Mutating a nanobody against a bacterial four-helix bundle protein

The target, a bacterial four-helix bundle protein: MAKDPSRGEFRKRLYFFTLKLIEFIDQLPKDNVSQRIGDELFGSGTSVISSYIEASAATSTKEINIHTIASLKYANECKLWLALVRDSKRAKPEKVKWFLDELDDISKILADSIKK

The starting nanobody, numbered sequentially along the chain: QVQLQESGGGLVQPGGSLRLSCAASGDFKSIQFVGWYRQAPGHQRELVAVKIGGVLALYTESVKGRFTISRDNARKMVYLQMNSLKPEDTAVYYCNARSARPGASSSRFQSYWGQGTQVTVSS

This is the structural model for those sequences.
């Protein structure tokens, strides 16, 4: 359990992802649909890192798992909203691809940390 | 429903400091995310800082180490302490708040914005 020094590196990865996501959201078109998707992206995306930090502060396996599962659910929600941005042509597909690839990695790391 | 009102902007010399205040009215307890954005003429509004929950603050790279976001729940206030100000910090600064419901099966997030306060950094 103490063998993984990458916990600080994963938090930094989430921090960078979150900042990039907010920058991406701020550049979405200003129509009502884009702004609504942007609100959902902001909420789900920032909740990935905030739920992860709550898991890091938890003392029991049950509490750690509860917050880690929440973080994973928010990562999956974020994937949905990003796919809608891409498929509705509200951003360049290559920009969306970077976020989706990063979320795939993030969600695997989160899923891997549940239950053990 | 939340309403936000910024104050504390003004004219300041390079290297100076300002503290922006954002007074909230309404259901501030439901607000999980507070932040500051800025918009210079001819530019899109950009993130300056966001505070998520009680412990996590995110800053855009250009203000990191110079600006500090804070939140006072008792007074329903959000602050931005701006130190070592530069001419490129000149902008209208907007307070932002977003509601969230932890544990909901789907996200239901709603944004609230202030009307902005002008910050001008020039000699």
């Amino acid at each position: 359990m103490a063998k993984d020094p990458s916990r600080g590196e994963f938090r930094k990865r989430l921090y960078f992802f979150t900042l990039k996501l907010i920058e991406f959201i701020d550049q979405l078109p200003k129509d009502n649909v884009s702004q609504r998707i942007g609100d959902e992206l902001f909420g789900s995306g920032t909740s990935v890192i905030s739920s992860y930090i709550e898991a890091s502060a938890a003392t029991s396996t049950k509490e750690i798992n509860i917050h880690t599962i929440a973080s994973l659910k928010y990562a999956n929600e974020c994937k949905l909203w990003l796919a809608l941005v891409r498929d509705s042509k509200r951003a360049k597909p290559e920009k969306v691809k970077w976020f989706l690839d990063e979320l795939d990695d993030i969600s695997k790391i989160l899923a891997d940390s549940i239950k053990k | 429903q939340v309403q936000l009102q910024e104050s504390g902007g003004g004219l300041v010399q390079p290297g100076g400091s300002l503290r922006l205040s954002c007074a909230a009215s309404g259901d501030f307890k439901s607000i999980q995310f507070v932040g500051w954005y800025r918009q210079a003429p001819g530019h899109q509004r950009e993130l300056v800082a966001v505070k998520i929950g009680g412990v996590l603050a995110l800053y855009t790279e250009s203000v990191k180490g110079r600006f500090t976001i804070s939140r006072d729940n008792a007074r329903k206030m959000v602050y931005l302490q701006m130190n070592s100000l530069k001419p490129e910090d000149t902008a209208v600064y907007y307070c932002n708040a977003r509601s969230a419901r932890p544990g909901a099966s789907s996200s239901r997030f709603q944004s609230y914005w202030g009307q902005g306060t002008q910050v001008t950094v020039s000699s």

All structures and binding effects described here were predicted by computation, not measured.

The first variant combined L58Y and Y59L in the nanobody's CDR2. Leu58 had rested against the target's Tyr15 and Thr18, and Tyr59 made a backbone hydrogen bond with Tyr15. Predicted binding after these mutations was far weaker than at the start. No reliable binding pose emerged, perhaps because a ring at 58 fitted poorly against the helix.

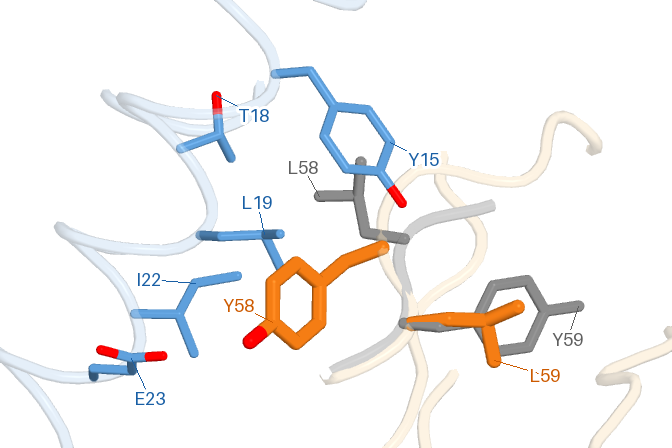
L58Y and Y59L laid onto the earlier pose, with old side chains gray, new ones orange, and target residues including Tyr15 and Thr18 blue. Dashes in these pictures mark polar contacts in a single prediction; the text goes by what most predictions agree on, which may be fewer bonds.

Next came V50W, L58W, Y59W and S107N. Besides the contacts of 58 and 59, Val50 had grazed target Ile22 and Phe42, and Ser107 hydrogen-bonded to target Glu77. In the prediction, this variant looked like a far worse binder than the running best, still the starting design. It could not be placed with confidence, and three tryptophans probably overcrowded the interface.

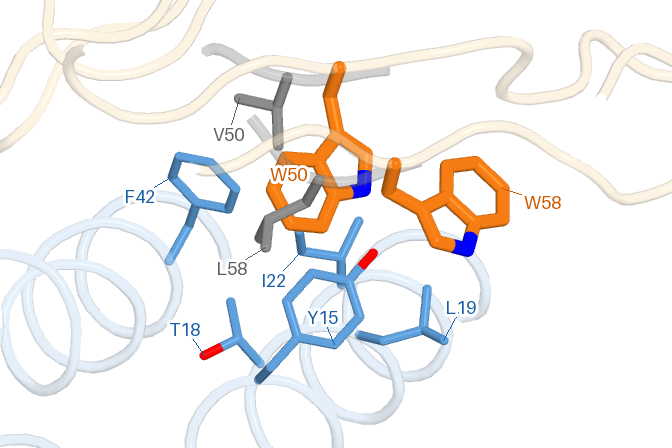
L58W and V50W beside target Tyr15, Thr18, Ile22 and Phe42.

F33N and F109W replaced a CDR1 ring lying on target Phe42 and a CDR3 ring lying on target Gly43. Predicted binding went up, and both were carried forward. Asn33 kept the Phe42 contact and hydrogen-bonded to target Thr46. Trp109 covered target Glu40 and Gly43 and made backbone hydrogen bonds with Arg36 and Glu40, while framework Leu47 gained one with target Asp26. Glycine presumably left room for the broad indole, though either mutation could have supplied the gain.

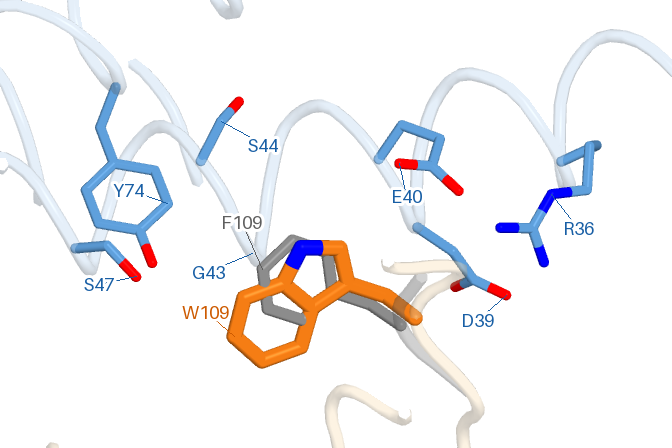
F109W among target Arg36, Asp39, Glu40 and Gly43.

G53R and S107N followed. Gly53 in CDR2 had no stable contact, and Ser107 by now only brushed target Glu40. The pair was a predicted gain for binding and joined the running best. Arg53 hydrogen-bonded to target Ser50 and formed a salt bridge with Glu54, the likelier cause, since Asn107 remained peripheral.

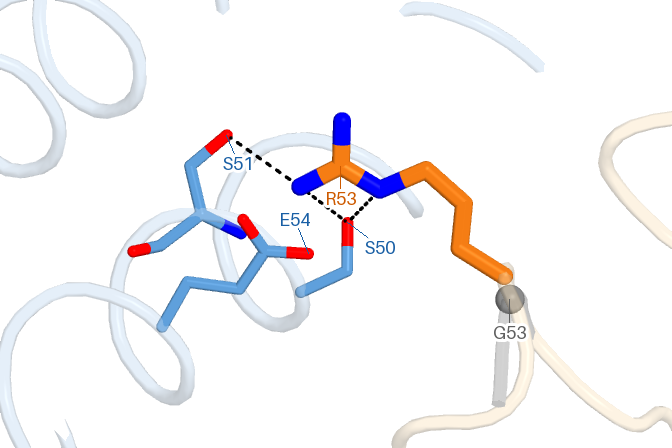
G53R near target Ser50, Ser51 and Glu54.

N33F and N107R changed the asparagine on target Phe42 and Thr46 and the one skimming Glu40. Computed binding afterward was far weaker. Phe33 touched Phe42 and Thr46 without the hydrogen bond. The nanobody also lost its backbone bonds with Asp26 and Arg36 and Val50's packing on Phe42, suggesting that the ring disturbed its seating, although Arg107 may have contributed.

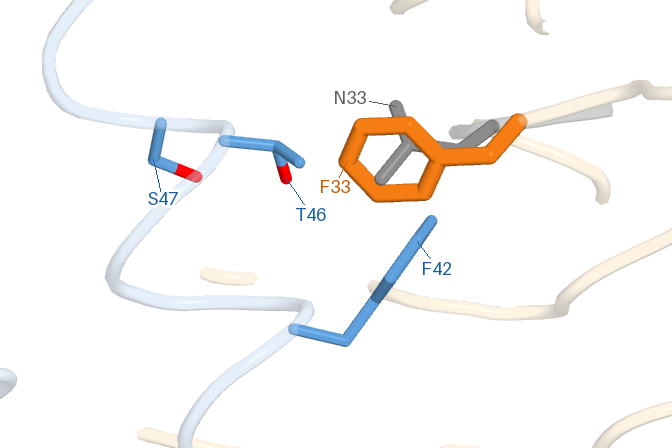
N33F beside target Phe42, Thr46 and Ser47.

Another variant carried I52P, N107Y, R108H and S111Y. Ile52 had sat against target Thr46, while the three CDR3 residues lightly touched the patch of Arg36, Asp39 and Glu40. It was modelled as a far worse binder than the running best and had no dependable pose. Proline, which lacks an amide hydrogen, may have distorted CDR2.

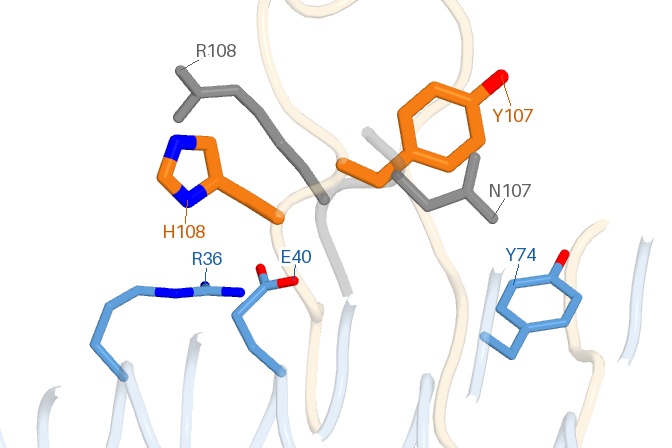
N107Y and R108H laid onto the earlier pose, near target Arg36, Glu40 and Tyr74.

I52P was then combined with R98P, N107A and S111T. Beyond Ile52's contact with Thr46 and the marginal ones at 107 and 111, this involved Arg98, which paired with target Asp39 and leaned on Phe42. Predicted binding went down sharply, with no convincing pose. Losing that salt bridge while constraining two loops was a plausible cause.

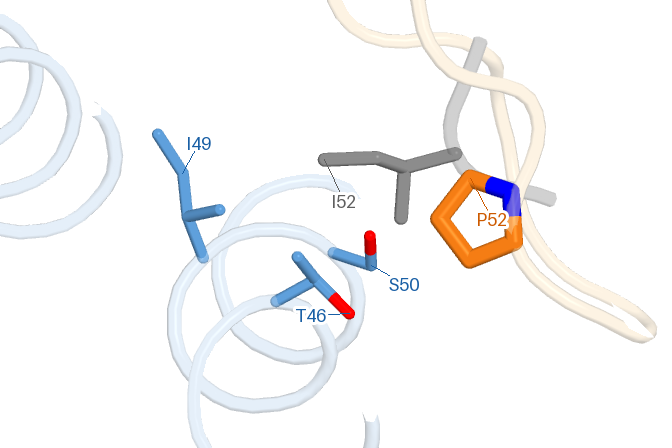
I52P beside target Thr46, Ile49 and Ser50.

R53Y, V55H, W109N and S111N came together. Arg53 had engaged target Ser50 and Glu54, Val55 lay on Ser50, Trp109 spanned Arg36 to Gly43, and Ser111 grazed Asp39. The set was a large predicted loss for binding. The nanobody shifted, bringing its Tyr37 and Arg98 to target Asp26. Tyr53 found Thr46, Ser47 and Ser50, but the other new residues made no lasting contact, so the new arrangement apparently could not replace the tryptophan and the Glu54 salt bridge.

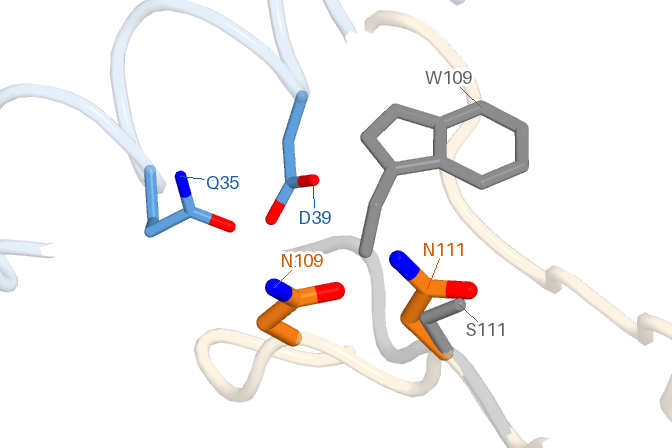
W109N and S111N near target Gln35 and Asp39, with the old binder laid onto the new pose.

I52G and S105W altered the residue on target Thr46 and a CDR3 serine with no regular partner. Binding was predicted to be far weaker, and the complex had no well-defined pose. Glycine probably removed useful packing and loosened CDR2, though an effect of Trp105 could not be excluded.

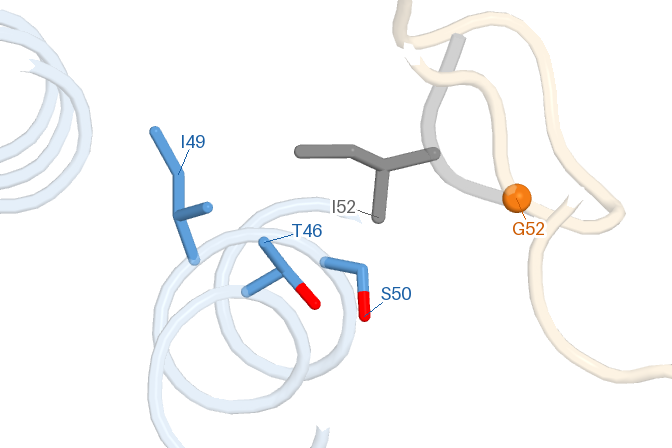
I52G beside target Thr46, Ile49 and Ser50.

I52L, L58S, Y59P and S111T changed the residues contacting target Thr46, Tyr15 and Thr18, and the serine near Asp39. In the model, this looked like a worse binder than the running best. Leu52 reached Thr18 as well as Thr46, and Thr111 hydrogen-bonded to Asp39. However, Ser58 and Pro59 let go of the target, and Leu47 lost its hold on Ile22 and Asp26, which likely outweighed the additions.

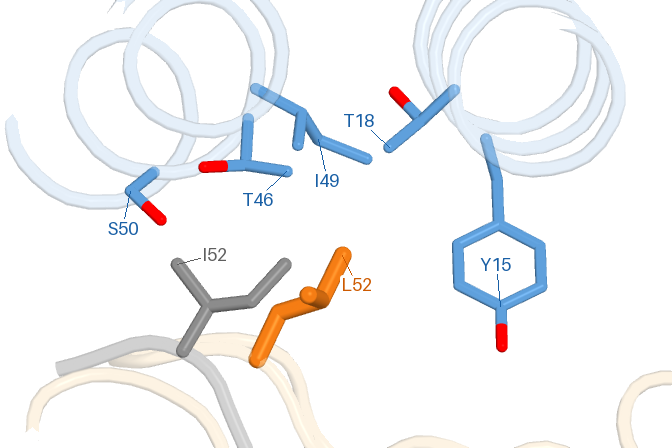
I52L among target Tyr15, Thr18, Thr46 and Ile49.

L58V and S111T modified just the leucine on target Tyr15 and Thr18 and the serine near Asp39. Predicted binding stayed about level, and neither was kept. Val58 touched Tyr15 and Leu19, Thr111 bonded to Asp39, and Val55 picked up target Ile53. A smaller aliphatic residue thus seemed acceptable at 58, and the extra hydrogen bond brought no evident net benefit.

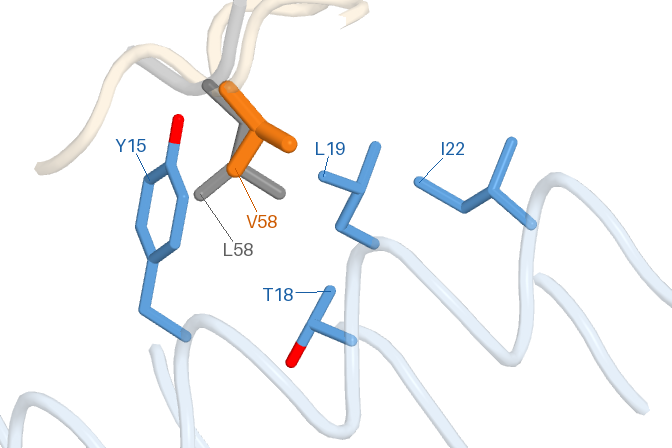
L58V beside target Tyr15, Thr18 and Leu19.

R53N, A57F, R98Y and R108Y replaced the arginines paired with target Glu54 and Asp39, plus Ala57 near Tyr15 and Arg108 near Arg36 and Glu40. This was a large loss for computed binding. The nanobody moved, with Tyr98 meeting target Leu80, Ala83, Leu84 and Asp87, and Tyr108 meeting Asn76. The lost salt bridges had probably helped fix its position.

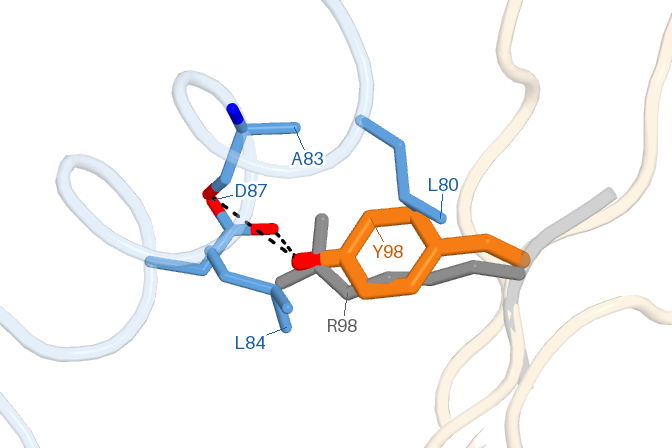
R98Y near target Leu80, Ala83, Leu84 and Asp87, with the old binder laid onto the new pose.

I52P and Y59P changed the residue packed against target Thr46 and the one backbone-bonded to Tyr15. Expected binding afterward was far weaker, with no trustworthy pose. Two prolines may well have deformed the strands that present CDR2.

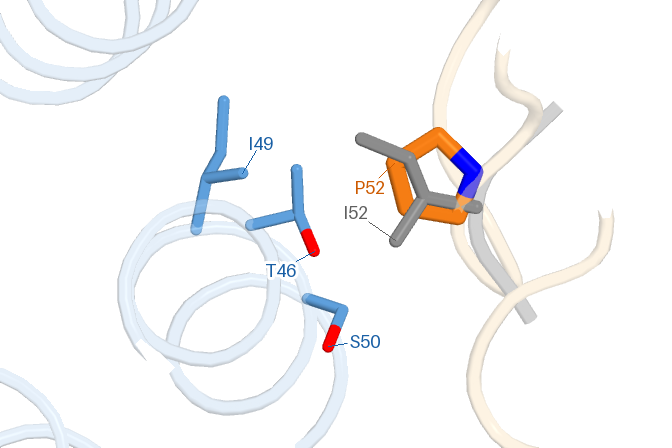
I52P with target Thr46, Ile49 and Ser50.

The next variant carried I31V, L58I, A100R and N107E. Ile31 and Ala100 had no persistent contacts, Leu58 lay on target Tyr15 and Thr18, and Asn107 brushed Glu40. It was predicted to bind better than the running best and replaced it. Arg100 formed a salt bridge with target Glu77, and Ile58 added Leu19 to the earlier packing; either could explain the gain. Val31 and Glu107 had no steady partners, and Asn33 lost its bond to Thr46, which was evidently dispensable.

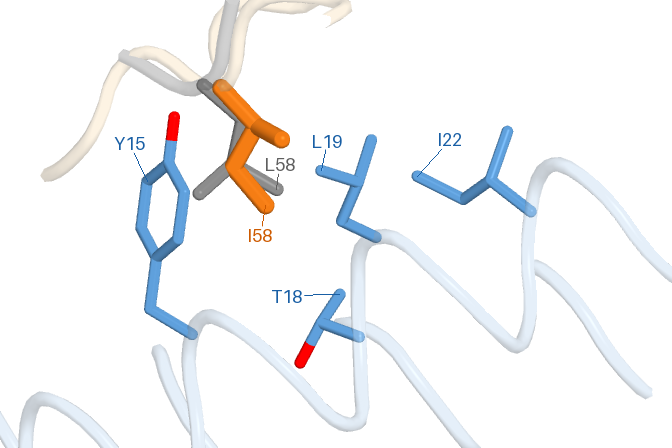
L58I beside target Tyr15, Thr18 and Leu19.

On that background came N33D and I52K. Asn33 now only skimmed target Phe42 and Thr46, while Ile52 still rested on Thr46. Predicted binding dropped steeply. Lys52 hydrogen-bonded to Thr46 and Ser47 and Asp33 stayed marginal, while Val55 left target Ser50 and Leu56 left Tyr15. Partly burying two charges may have cost more than the new bonds returned.

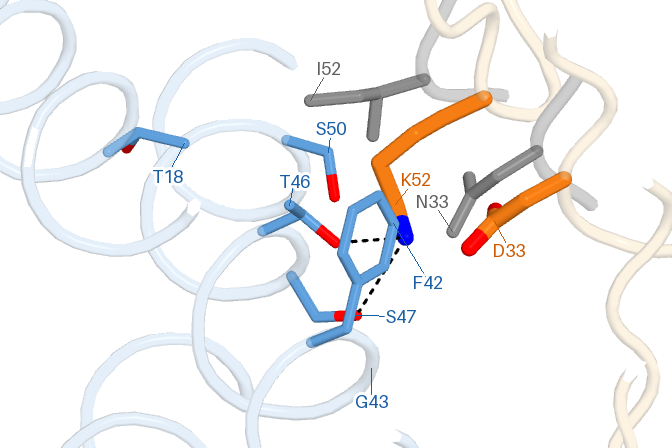
I52K and N33D near target Phe42, Thr46, Ser47 and Ser50.

I58Y and S111Q exchanged the isoleucine on target Tyr15, Thr18 and Leu19 and the serine near Asp39. Together they were a large predicted loss. Gln111 bonded to Asp39, but the pose shifted, Tyr58 settled on Leu19 and Ile22, and Leu47 lost Ile22 and Asp26. As with earlier aromatics at 58, the ring seemed too bulky for the original fit.

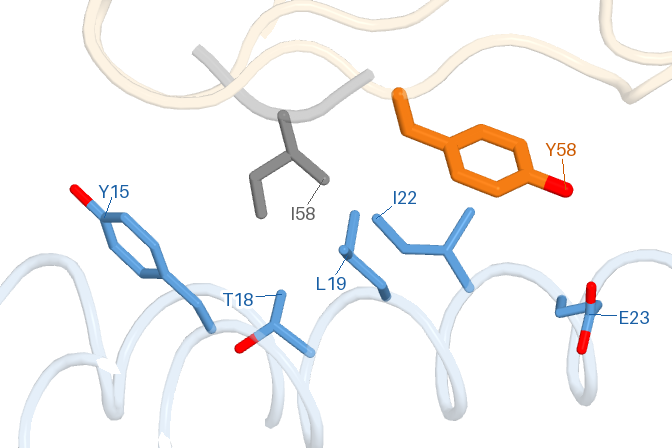
I58Y beside target Tyr15, Leu19 and Ile22.

A57L, Y59F, R108N and S111Y were also tried together. Ala57 had grazed target Tyr15, Tyr59 was backbone-bonded to it, Arg108 lay against Arg36 despite their like charges, and Ser111 brushed Asp39. Modelled binding was far weaker. Tyr111 packed against Asp39 and bonded to its backbone, but the nanobody's backbone bonds with Tyr15, Asp26 and Arg36 disappeared. The larger residues may have unseated it, outweighing any relief of charge repulsion.

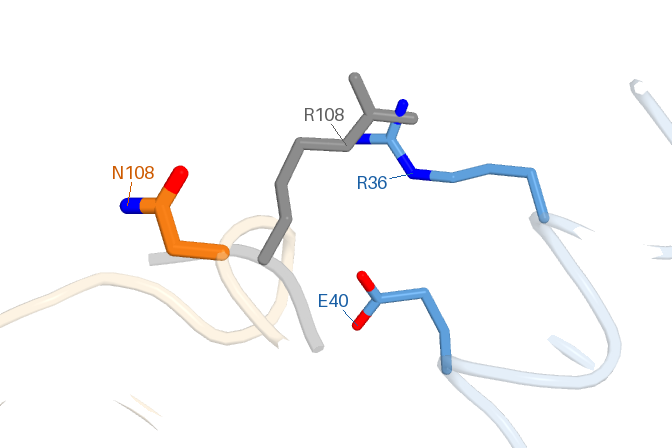
R108N near target Arg36 and Glu40.

The best design overall carried I31V, F33N, G53R, L58I, A100R, S107E (by way of Asn) and F109W. It had a confidently modelled interface and was predicted to bind far better than the start.

Its sequence: QVQLQESGGGLVQPGGSLRLSCAASGDFKSVQNVGWYRQAPGHQRELVAVKIRGVLAIYTESVKGRFTISRDNARKMVYLQMNSLKPEDTAVYYCNARSRRPGASSERWQSYWGQGTQVTVSS

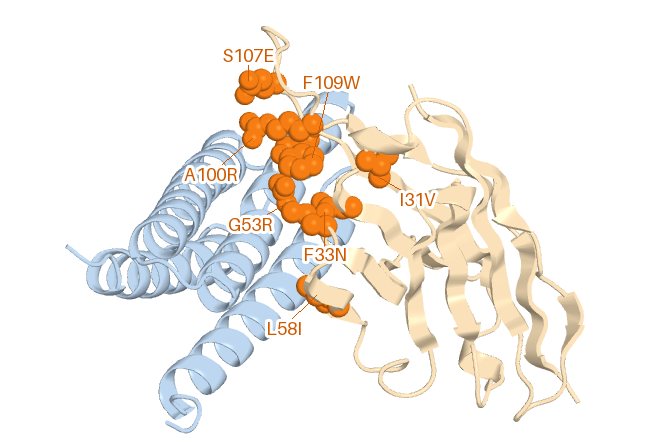
The whole final complex, with the target pale blue, the nanobody pale orange and the side chains that differ from the start as orange spheres.

The predictions favored a binder that laid medium-sized aliphatic side chains on this target's helices: Leu47 on Ile22, Val50 on Phe42, Ile52 on Thr46, Val55 on Ser50, Leu56 on Tyr15, Ile49 and Ile53, and Ile58 on Tyr15, Thr18 and Leu19. Around these, they favored arginines at 53, 98 and 100 facing target Glu54, Asp39 and Glu77, tryptophan at 109 over Gly43, a small neutral residue at 33, and intact backbone hydrogen bonds at 47, 59 and 109.

Because mutations always came in groups, each individual preference remained an inference. With that caution, the predictions argued against proline at 52, 59 or 98, glycine or lysine at 52, aromatics or serine at 58, and giving up packing or salt bridges in exchange for extra hydrogen bonds.